The target here is a metal-binding protein, and the sequence used may be just one domain of it. The binder is a minibinder of 79 residues, built mostly from two helices.

Target sequence: MTVLGDRVQKEELLHLHMLFIHVRKYYETITNEEIPTERYNSLHISPVHIHKNKKSHKEAILVLGQEIVDHIGRKPAMLSFSHEMSTPSEIAVEN

Starting binder sequence: SEEDEDEEYRELKEIHVIFSRIVSLLISKIYKVENKEKKEEALATLLELVKEYDRAIRKLWKEEEEEEEEEEEEEEEEE

The predicted pose of the binder on its target:
């Protein structure tokens, strides 16, 4: 039974999965915003599901991470008033 | 097959890229915090998360390399 190698890989992957959940909670705590993670939730997997295989946890991490990036990197939905909906960052592209 | 191994290696790289993007975005948000004490506390917590992440991802990377070496040694002996 090759439990030693597989358990170590899985334990560290579960650690990564937990860390991404902590990152989400960390962001929600410092900003008072909630990150919508519907795709991640639909996978029905979390770090406590130690019986699920490594590939499922990797997919969960990728999906959750992407939803975090998508939320943090987007502009607020109601940012249209005084901020002038122009694209000021386009000017810096040439440099 | 070997394509499956490349895909798993690629997934680990994608995880790292995504985490790095998250960190960059978080730093940008923290930098806008006006309260110095809250900003410093947020940065310290972020640093702890980054250190734990780095430790975990390095172990995973190391485990992928060791598994490949182990398979090669077994083939040499039996064949």
């Amino acid at each position: 039974m090759t439990v030693l190698g597989d358990r170590v890989q899985k334990e560290e992957l579960l650690h990564l999965h937990m860390l991404f959940i902590h990152v989400r909670k960390y962001y929600e705590t410092i900003t008072n915003e909630e990150i919508p993670t519907e795709r991640y939730n639909s996978l029905h997997i979390s770090p406590v599901h130690i019986h699920k295989n490594k590939k499922s946890h990797k997919e969960a991490i990728l999906v959750l991470g992407q939803e975090i990036v998508d939320h943090i990197g987007r502009k607020p939905a109601m940012l249209s008033f005084s901020h002038e909906m122009s694209t000021p960052s386009e000017i810096a592209v040439e440099n | 097959s070997e394509e499956d191994e490349d895909e798993e290696y690629r997934e680990l790289k994608e995880i790292h890229v995504i985490f790095s993007r998250i960190v960059s975005l978080l730093i940008s948000k923290i930098y806008k915090v006006e309260n110095k004490e809250k900003k410093e506390e947020a940065l310290a917590t972020l640093l702890e998360l980054v250190k734990e992440y780095d430790r975990a991802i390095r172990k995973l990377w190391k485990e992928e390399e060791e598994e490949e070496e182990e398979e090669e040694e077994e083939e040499e002996e039996e064949e």

The starting design lays both helices against helical parts of the target. Helix 1 of the binder brings a greasy stripe, I15, I18, F19, I22, L25 and L26, to target residues such as F20, L62, G65, V69 and I72. Helix 2 runs along the target's Y26, L19, L16 and L13, with L46, L49, Y53, A56 and L60 facing them. Charged pairs sit nearer the edges: the binder's E8 with the target's K58, and the binder's K59 with the target's E12. The backbone of the binder's A42 also hydrogen-bonds to Y26.

Everything below, structures and outcomes alike, is computed rather than measured: the complexes are predicted, and each is judged on its modelled interface. Each variant starts from the best design so far, which at first is the starting design, and replaces it only if it is predicted to do better.

With T45D, the binder is predicted to hold the target about as tightly as before. T45 sits on helix 2 against the target's Y26, and D45 keeps that contact. The two side chains are similar in size, which may be why the added charge changes little. E8 loses its contact with K58, at no visible cost. The starting design remains the best so far.

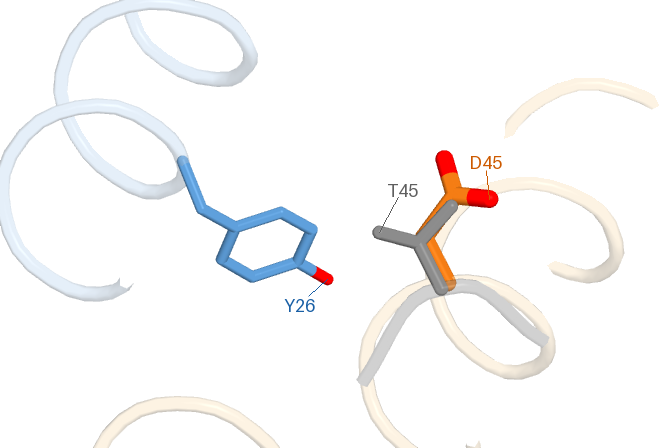
Close-up of T45D, with the old side chain in gray, the new one in orange and the target's Y26 in blue. Throughout, dashed lines are the polar contacts of just the one model drawn; only those that persist from model to model count as bonds in the text.

Next come three replacements at once: F19L, L60K and E63I. Looking at the set, the predicted verdict is strongly unfavorable, and the model no longer places these residues reliably on the target. Before, F19 rests on the target's F20, L60 nestles among Q9, E12, L13 and L16, and E63 only grazes G5. A likely suspect is K60, which puts a charge where leucine met a partly greasy surface, but the three changes can't be separated. The starting design stays in place.

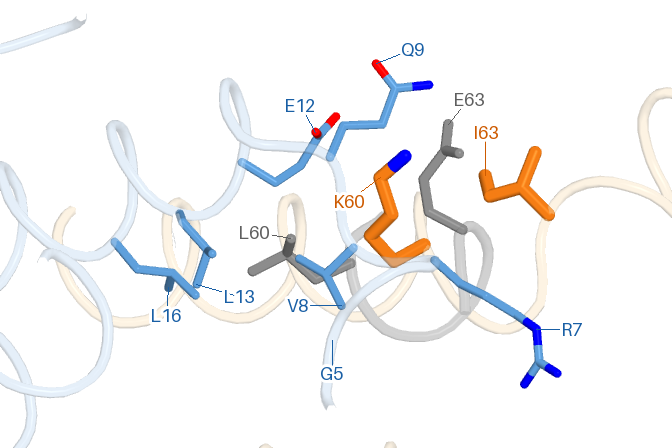
Close-up of L60K and E63I near the target's G5, V8, Q9, E12, L13 and L16.

The L49F variant is built from the best design so far. Toward the target, it is predicted to be neither stronger nor weaker. L49, on helix 2, touches only Y26. The larger, aromatic F49 reaches L19, H22 and V23 as well, yet I15 on helix 1 loses its contact with F20. That trade may be why the extra reach earns nothing. L49 is kept.

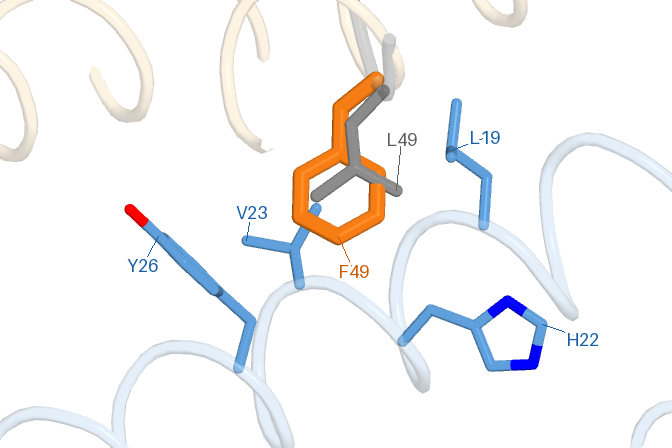
Close-up of L49F beside the target's L19, H22, V23 and Y26.

When L25M is introduced, the predicted complex with the target is no different overall. L25 lies on helix 1 against V69, I72 and G73. M25 keeps the first two and lets go of G73. Both side chains are greasy and of similar bulk, which plausibly explains the even result. L25 stays.

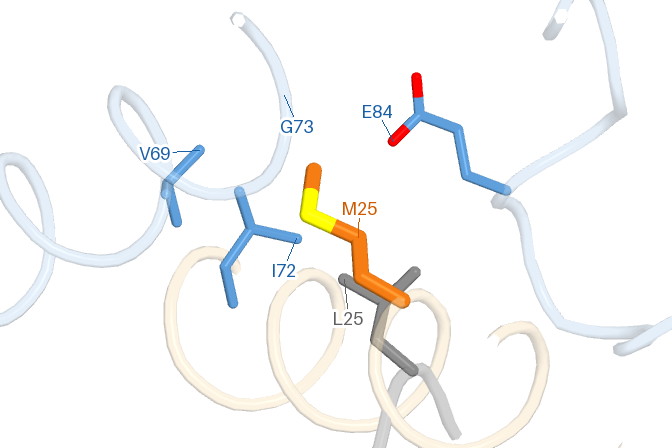
Close-up of L25M against the target's V69, I72 and G73.

With E14D, the binder appears, in the model, to bind just as tightly. E14 is on helix 1 and only brushes the target's L62, and D14 does the same. The charge is unchanged and the side chain merely shorter, so there is little here to gain or lose. The starting design is still the one to beat.

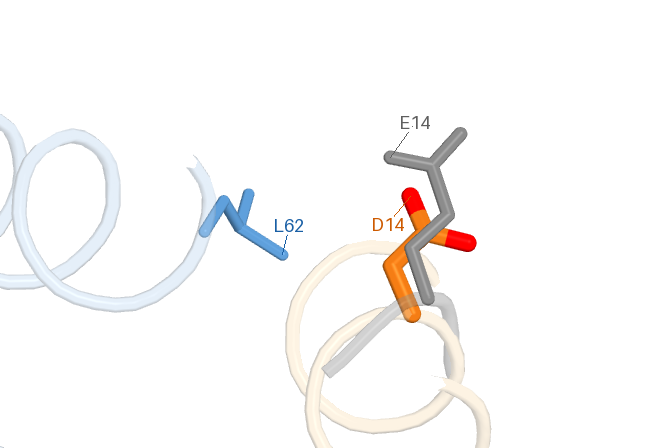
Close-up of E14D near the target's L62.

Now E8M, Y53Q and E64K go in together. Looking at this trio, the predicted verdict is heavily unfavorable. E8 gives up its salt bridge with K58, and M8 turns to Q9 and L13 instead. On helix 2, Y53 moves off L16 as Q53 settles on L19, while K64 loses the light touch E64 had on Q9. Losing a charged pair and an aromatic ring could both hurt, but nothing here isolates either. None of the three is carried forward.

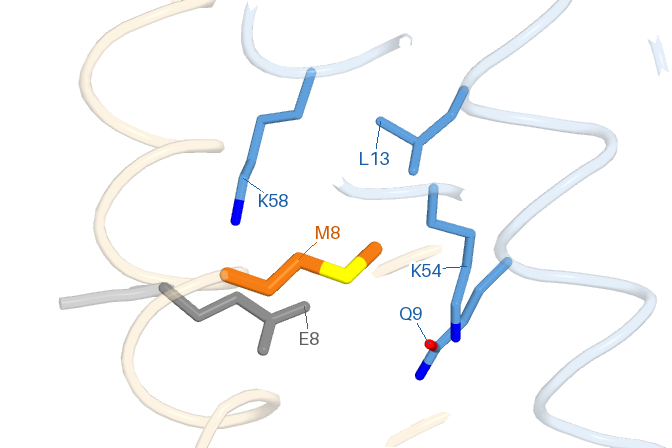
Close-up of E8M, showing the target's Q9, L13, K54 and K58.

The variant with E11K, R21H and E52R is also built from the starting design. Toward the target, it is predicted to be the weaker binder, by a plain margin. E11 sits on helix 1 close to the target's K55 and K58, so K11 brings positive charge toward positive charge, a reasonable suspect. H21 still meets V69 and R52 still meets L19, as the originals do, though A56 loses L16. With three changes made together, the blame stays unassigned, and the starting design holds.

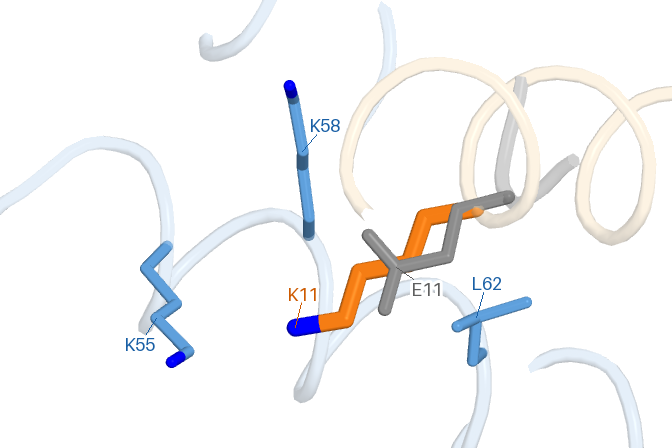
Close-up of E11K near the target's K55, K58 and L62.

When L49I is introduced, the complex is predicted to be no tighter and no weaker. I49 keeps the contact with Y26 and adds H22. Isoleucine is as greasy as leucine and about the same size, so a near-even swap makes sense. L49 remains.

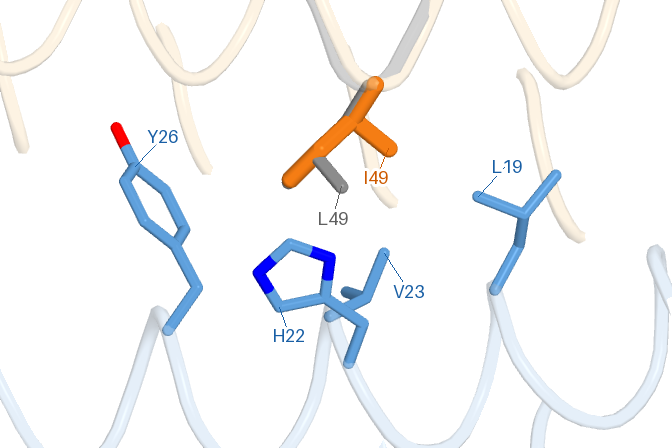
Close-up of L49I beside the target's L19, H22, V23 and Y26.

With E52T, the binder is predicted to bind about equally well. E52 leans on the target's L19 from helix 2, and the smaller, uncharged T52 still does. Y53 also gains L19, while the salt bridge between E8 and K58 disappears. The gain and the loss may offset each other. E52 is kept.

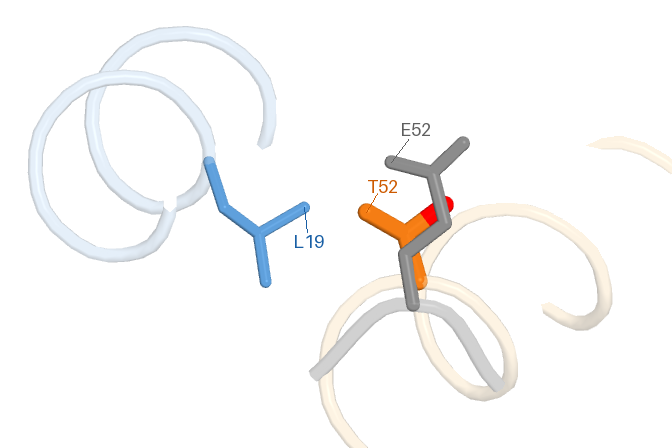
Close-up of E52T at the target's L19.

The next variant combines K29E, A56I and E63I. Looking at the three together, the predicted verdict is favorable, by a plain margin. On helix 2, A56 touches only L16, while the larger I56 also reaches E12 and H15. E63 grazes G5, but I63 settles against M1, G5, V8 and Q9. On helix 1, K29 leaves I72 and E29 meets Y27. Added greasy surface on helix 2 is a plausible cause, though the set can't be split. All three are carried forward, making this the best design so far.

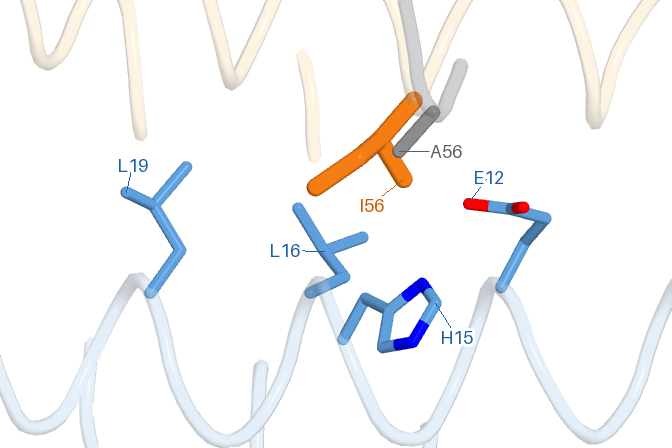
Close-up of A56I among the target's E12, H15, L16 and L19.

The E64I variant is built from that new best. Toward the target, it is predicted to be the stronger binder, again plainly. The contacts don't explain why: E64 makes a hydrogen bond to Q9, and I64 has no lasting contact with the target at all. As a single replacement, though, it owns its result. E64I joins the other three in the best design so far.

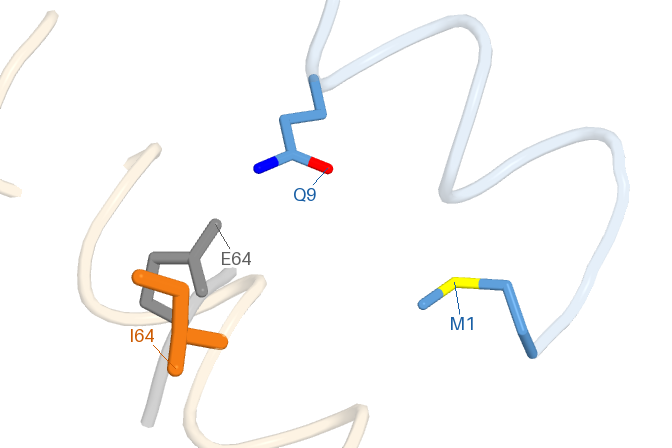
Close-up of E64I near the target's M1 and Q9.

When H16T, S28E and E72L are introduced, the predicted complex is essentially unchanged. None of these positions has a steady contact with the target, before or after. That fits the flat result, since side chains away from the interface have little direct say in it. The best design so far keeps its original residues at all three.

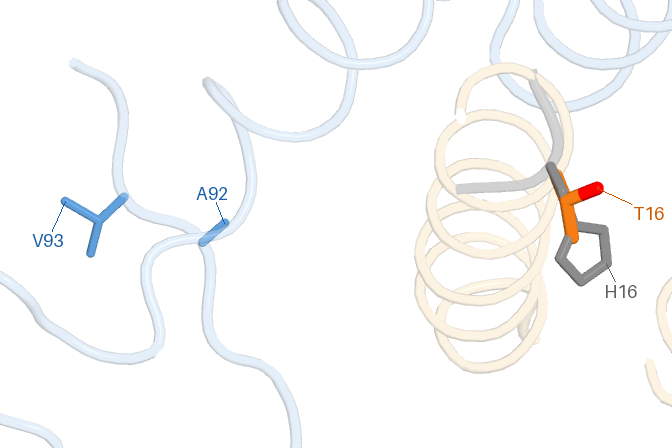
Close-up of H16T, with the target's A92 and V93 drawn.

With T45Q, the binder is predicted to hold on just as well. Q45 is longer than T45 but, like it, polar and uncharged, and it stays against Y26. Elsewhere, K59 loses its contact with V8. T45 stays.

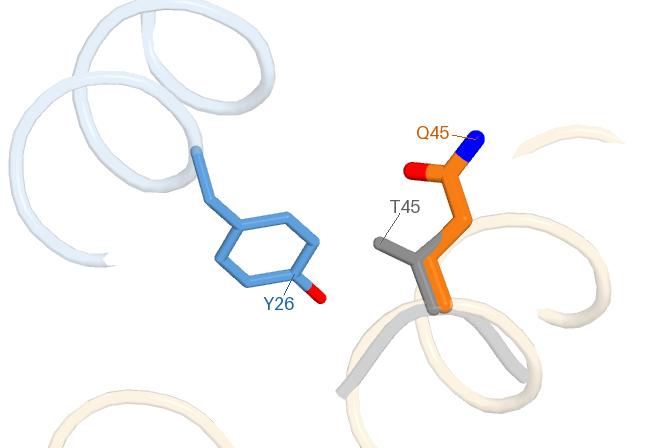
Close-up of T45Q at the target's Y26.

Looking at E11D, the predicted verdict is neutral. In the best design so far, E11 forms a salt bridge with the target's K58. D11 keeps that pairing and also rests against K58. Holding on to the negative charge probably matters more here than the length of the side chain. E11 is retained.

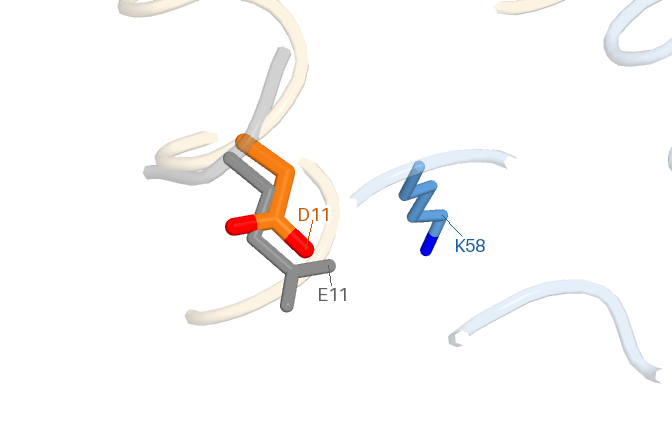
Close-up of E11D facing the target's K58.

The variant carrying S24L, L25G and D54E is built from the best design so far. Toward the target, it is predicted to be neither stronger nor weaker. That is surprising, because G25 has no side chain to fill the place of L25 and only grazes I72, where leucine met V69, I72 and G73. Positions 24 and 54 touch nothing on the target in either version. The binder's R55 also loses its salt bridge with E12, and the contacts don't show what makes up for it. No change is kept.

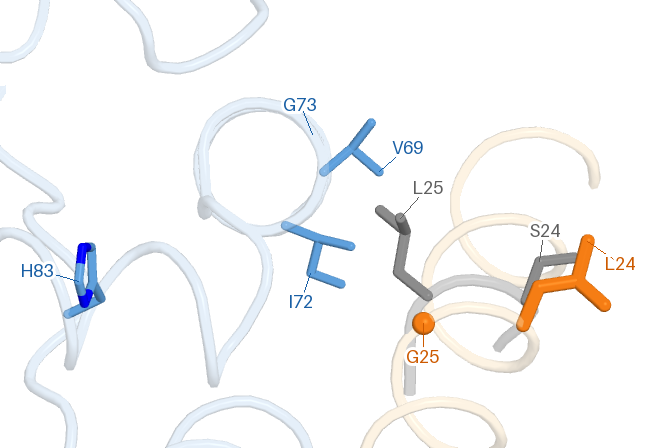
Close-up of L25G and S24L near the target's V69, I72, G73 and H83.

When E70Q is introduced, the complex is predicted to be no different. E70, late in helix 2, lightly touches M1 and T2, and Q70 only T2. Removing a charge from so slight a contact would be expected to matter little. E70 stays.

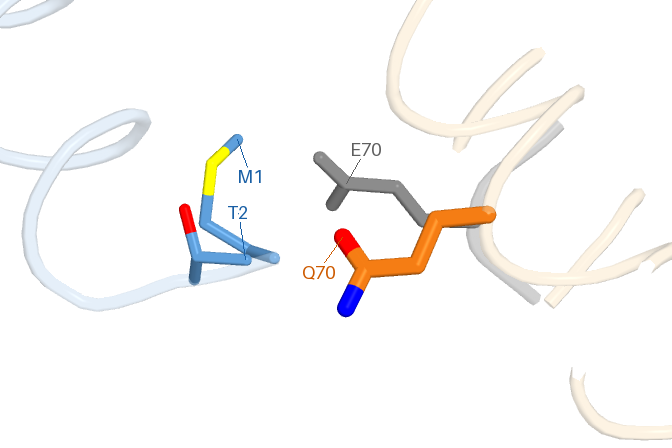
Close-up of E70Q near the target's M1 and T2.

With E29W, the predicted binding is again about as tight. E29 touches Y27 and forms a salt bridge with the target's K75. W29 gives up both and lands on I30 and T31, while L26 picks up I72. A large aromatic surface may be making up for the lost charge pair. E29 remains in the best design so far.

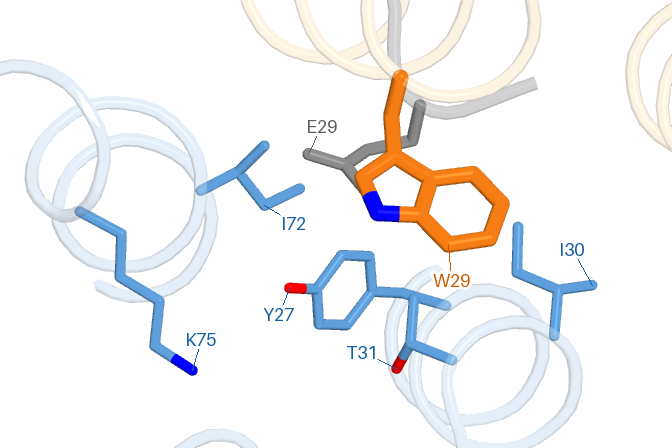
Close-up of E29W among the target's Y27, I30, T31, I72 and K75.

Looking at E70L, the predicted verdict is neutral. L70, greasy where E70 is charged, still only skims T2. A position this loosely engaged seems to offer little for either kind of side chain to work with. E70 is kept.

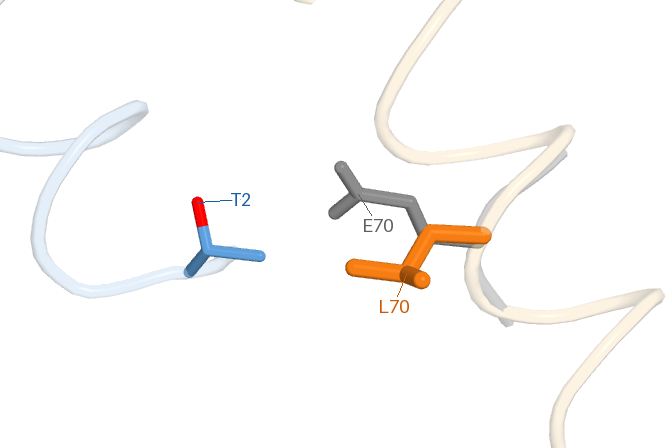
Close-up of E70L near the target's T2, with the old binder laid onto the new pose.

The overall best is therefore the starting design plus K29E, A56I, E63I and E64I, predicted to be far better than where it began.

Final binder sequence: SEEDEDEEYRELKEIHVIFSRIVSLLISEIYKVENKEKKEEALATLLELVKEYDRIIRKLWKIIEEEEEEEEEEEEEEE

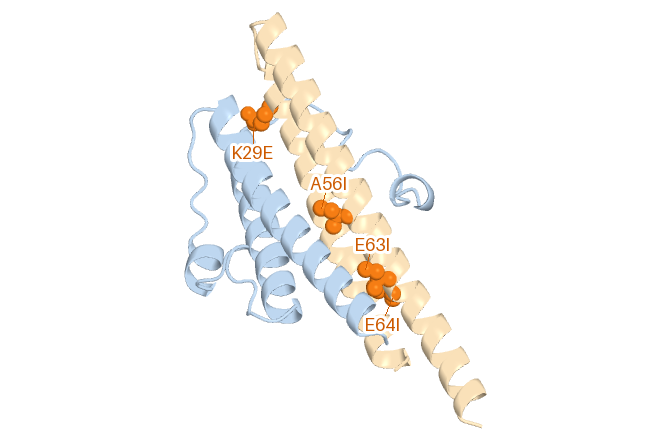
The whole final complex, with the target in pale blue, the binder in pale orange and the side chains that differ from the start as orange spheres.

What does this target want from a binder? The predictions favor two helices with greasy faces. On helix 1, I15, I18, F19, I22, L25 and L26 cover the target's F20, L62, G65, V69 and neighbors. Most of these were never tested alone, and position 25 looks forgiving: methionine is tolerated, and so is glycine, at least alongside two other changes. On helix 2, position 49 accepts leucine, isoleucine or phenylalanine against Y26, and position 45 accepts small or polar residues.

The clearest gains come further along helix 2. Isoleucine at 64 helps by itself, for reasons the contacts don't show. Isoleucine at 56 and 63 arrives in a successful set, so its share is uncertain, and E63I also appears in a set that fails badly.

Charge is best matched to its surroundings. Near K58, position 11 does equally well with glutamate or aspartate, while lysine there belongs to a weaker set. E29 can pair with K75, but tryptophan does as well, so that salt bridge looks optional. Lysine at 60, and the joint loss of E8, Y53 and E64, are best avoided, though each of those warnings comes from a group of changes. Position 70 and the residues facing away from the target look like poor places to seek improvement.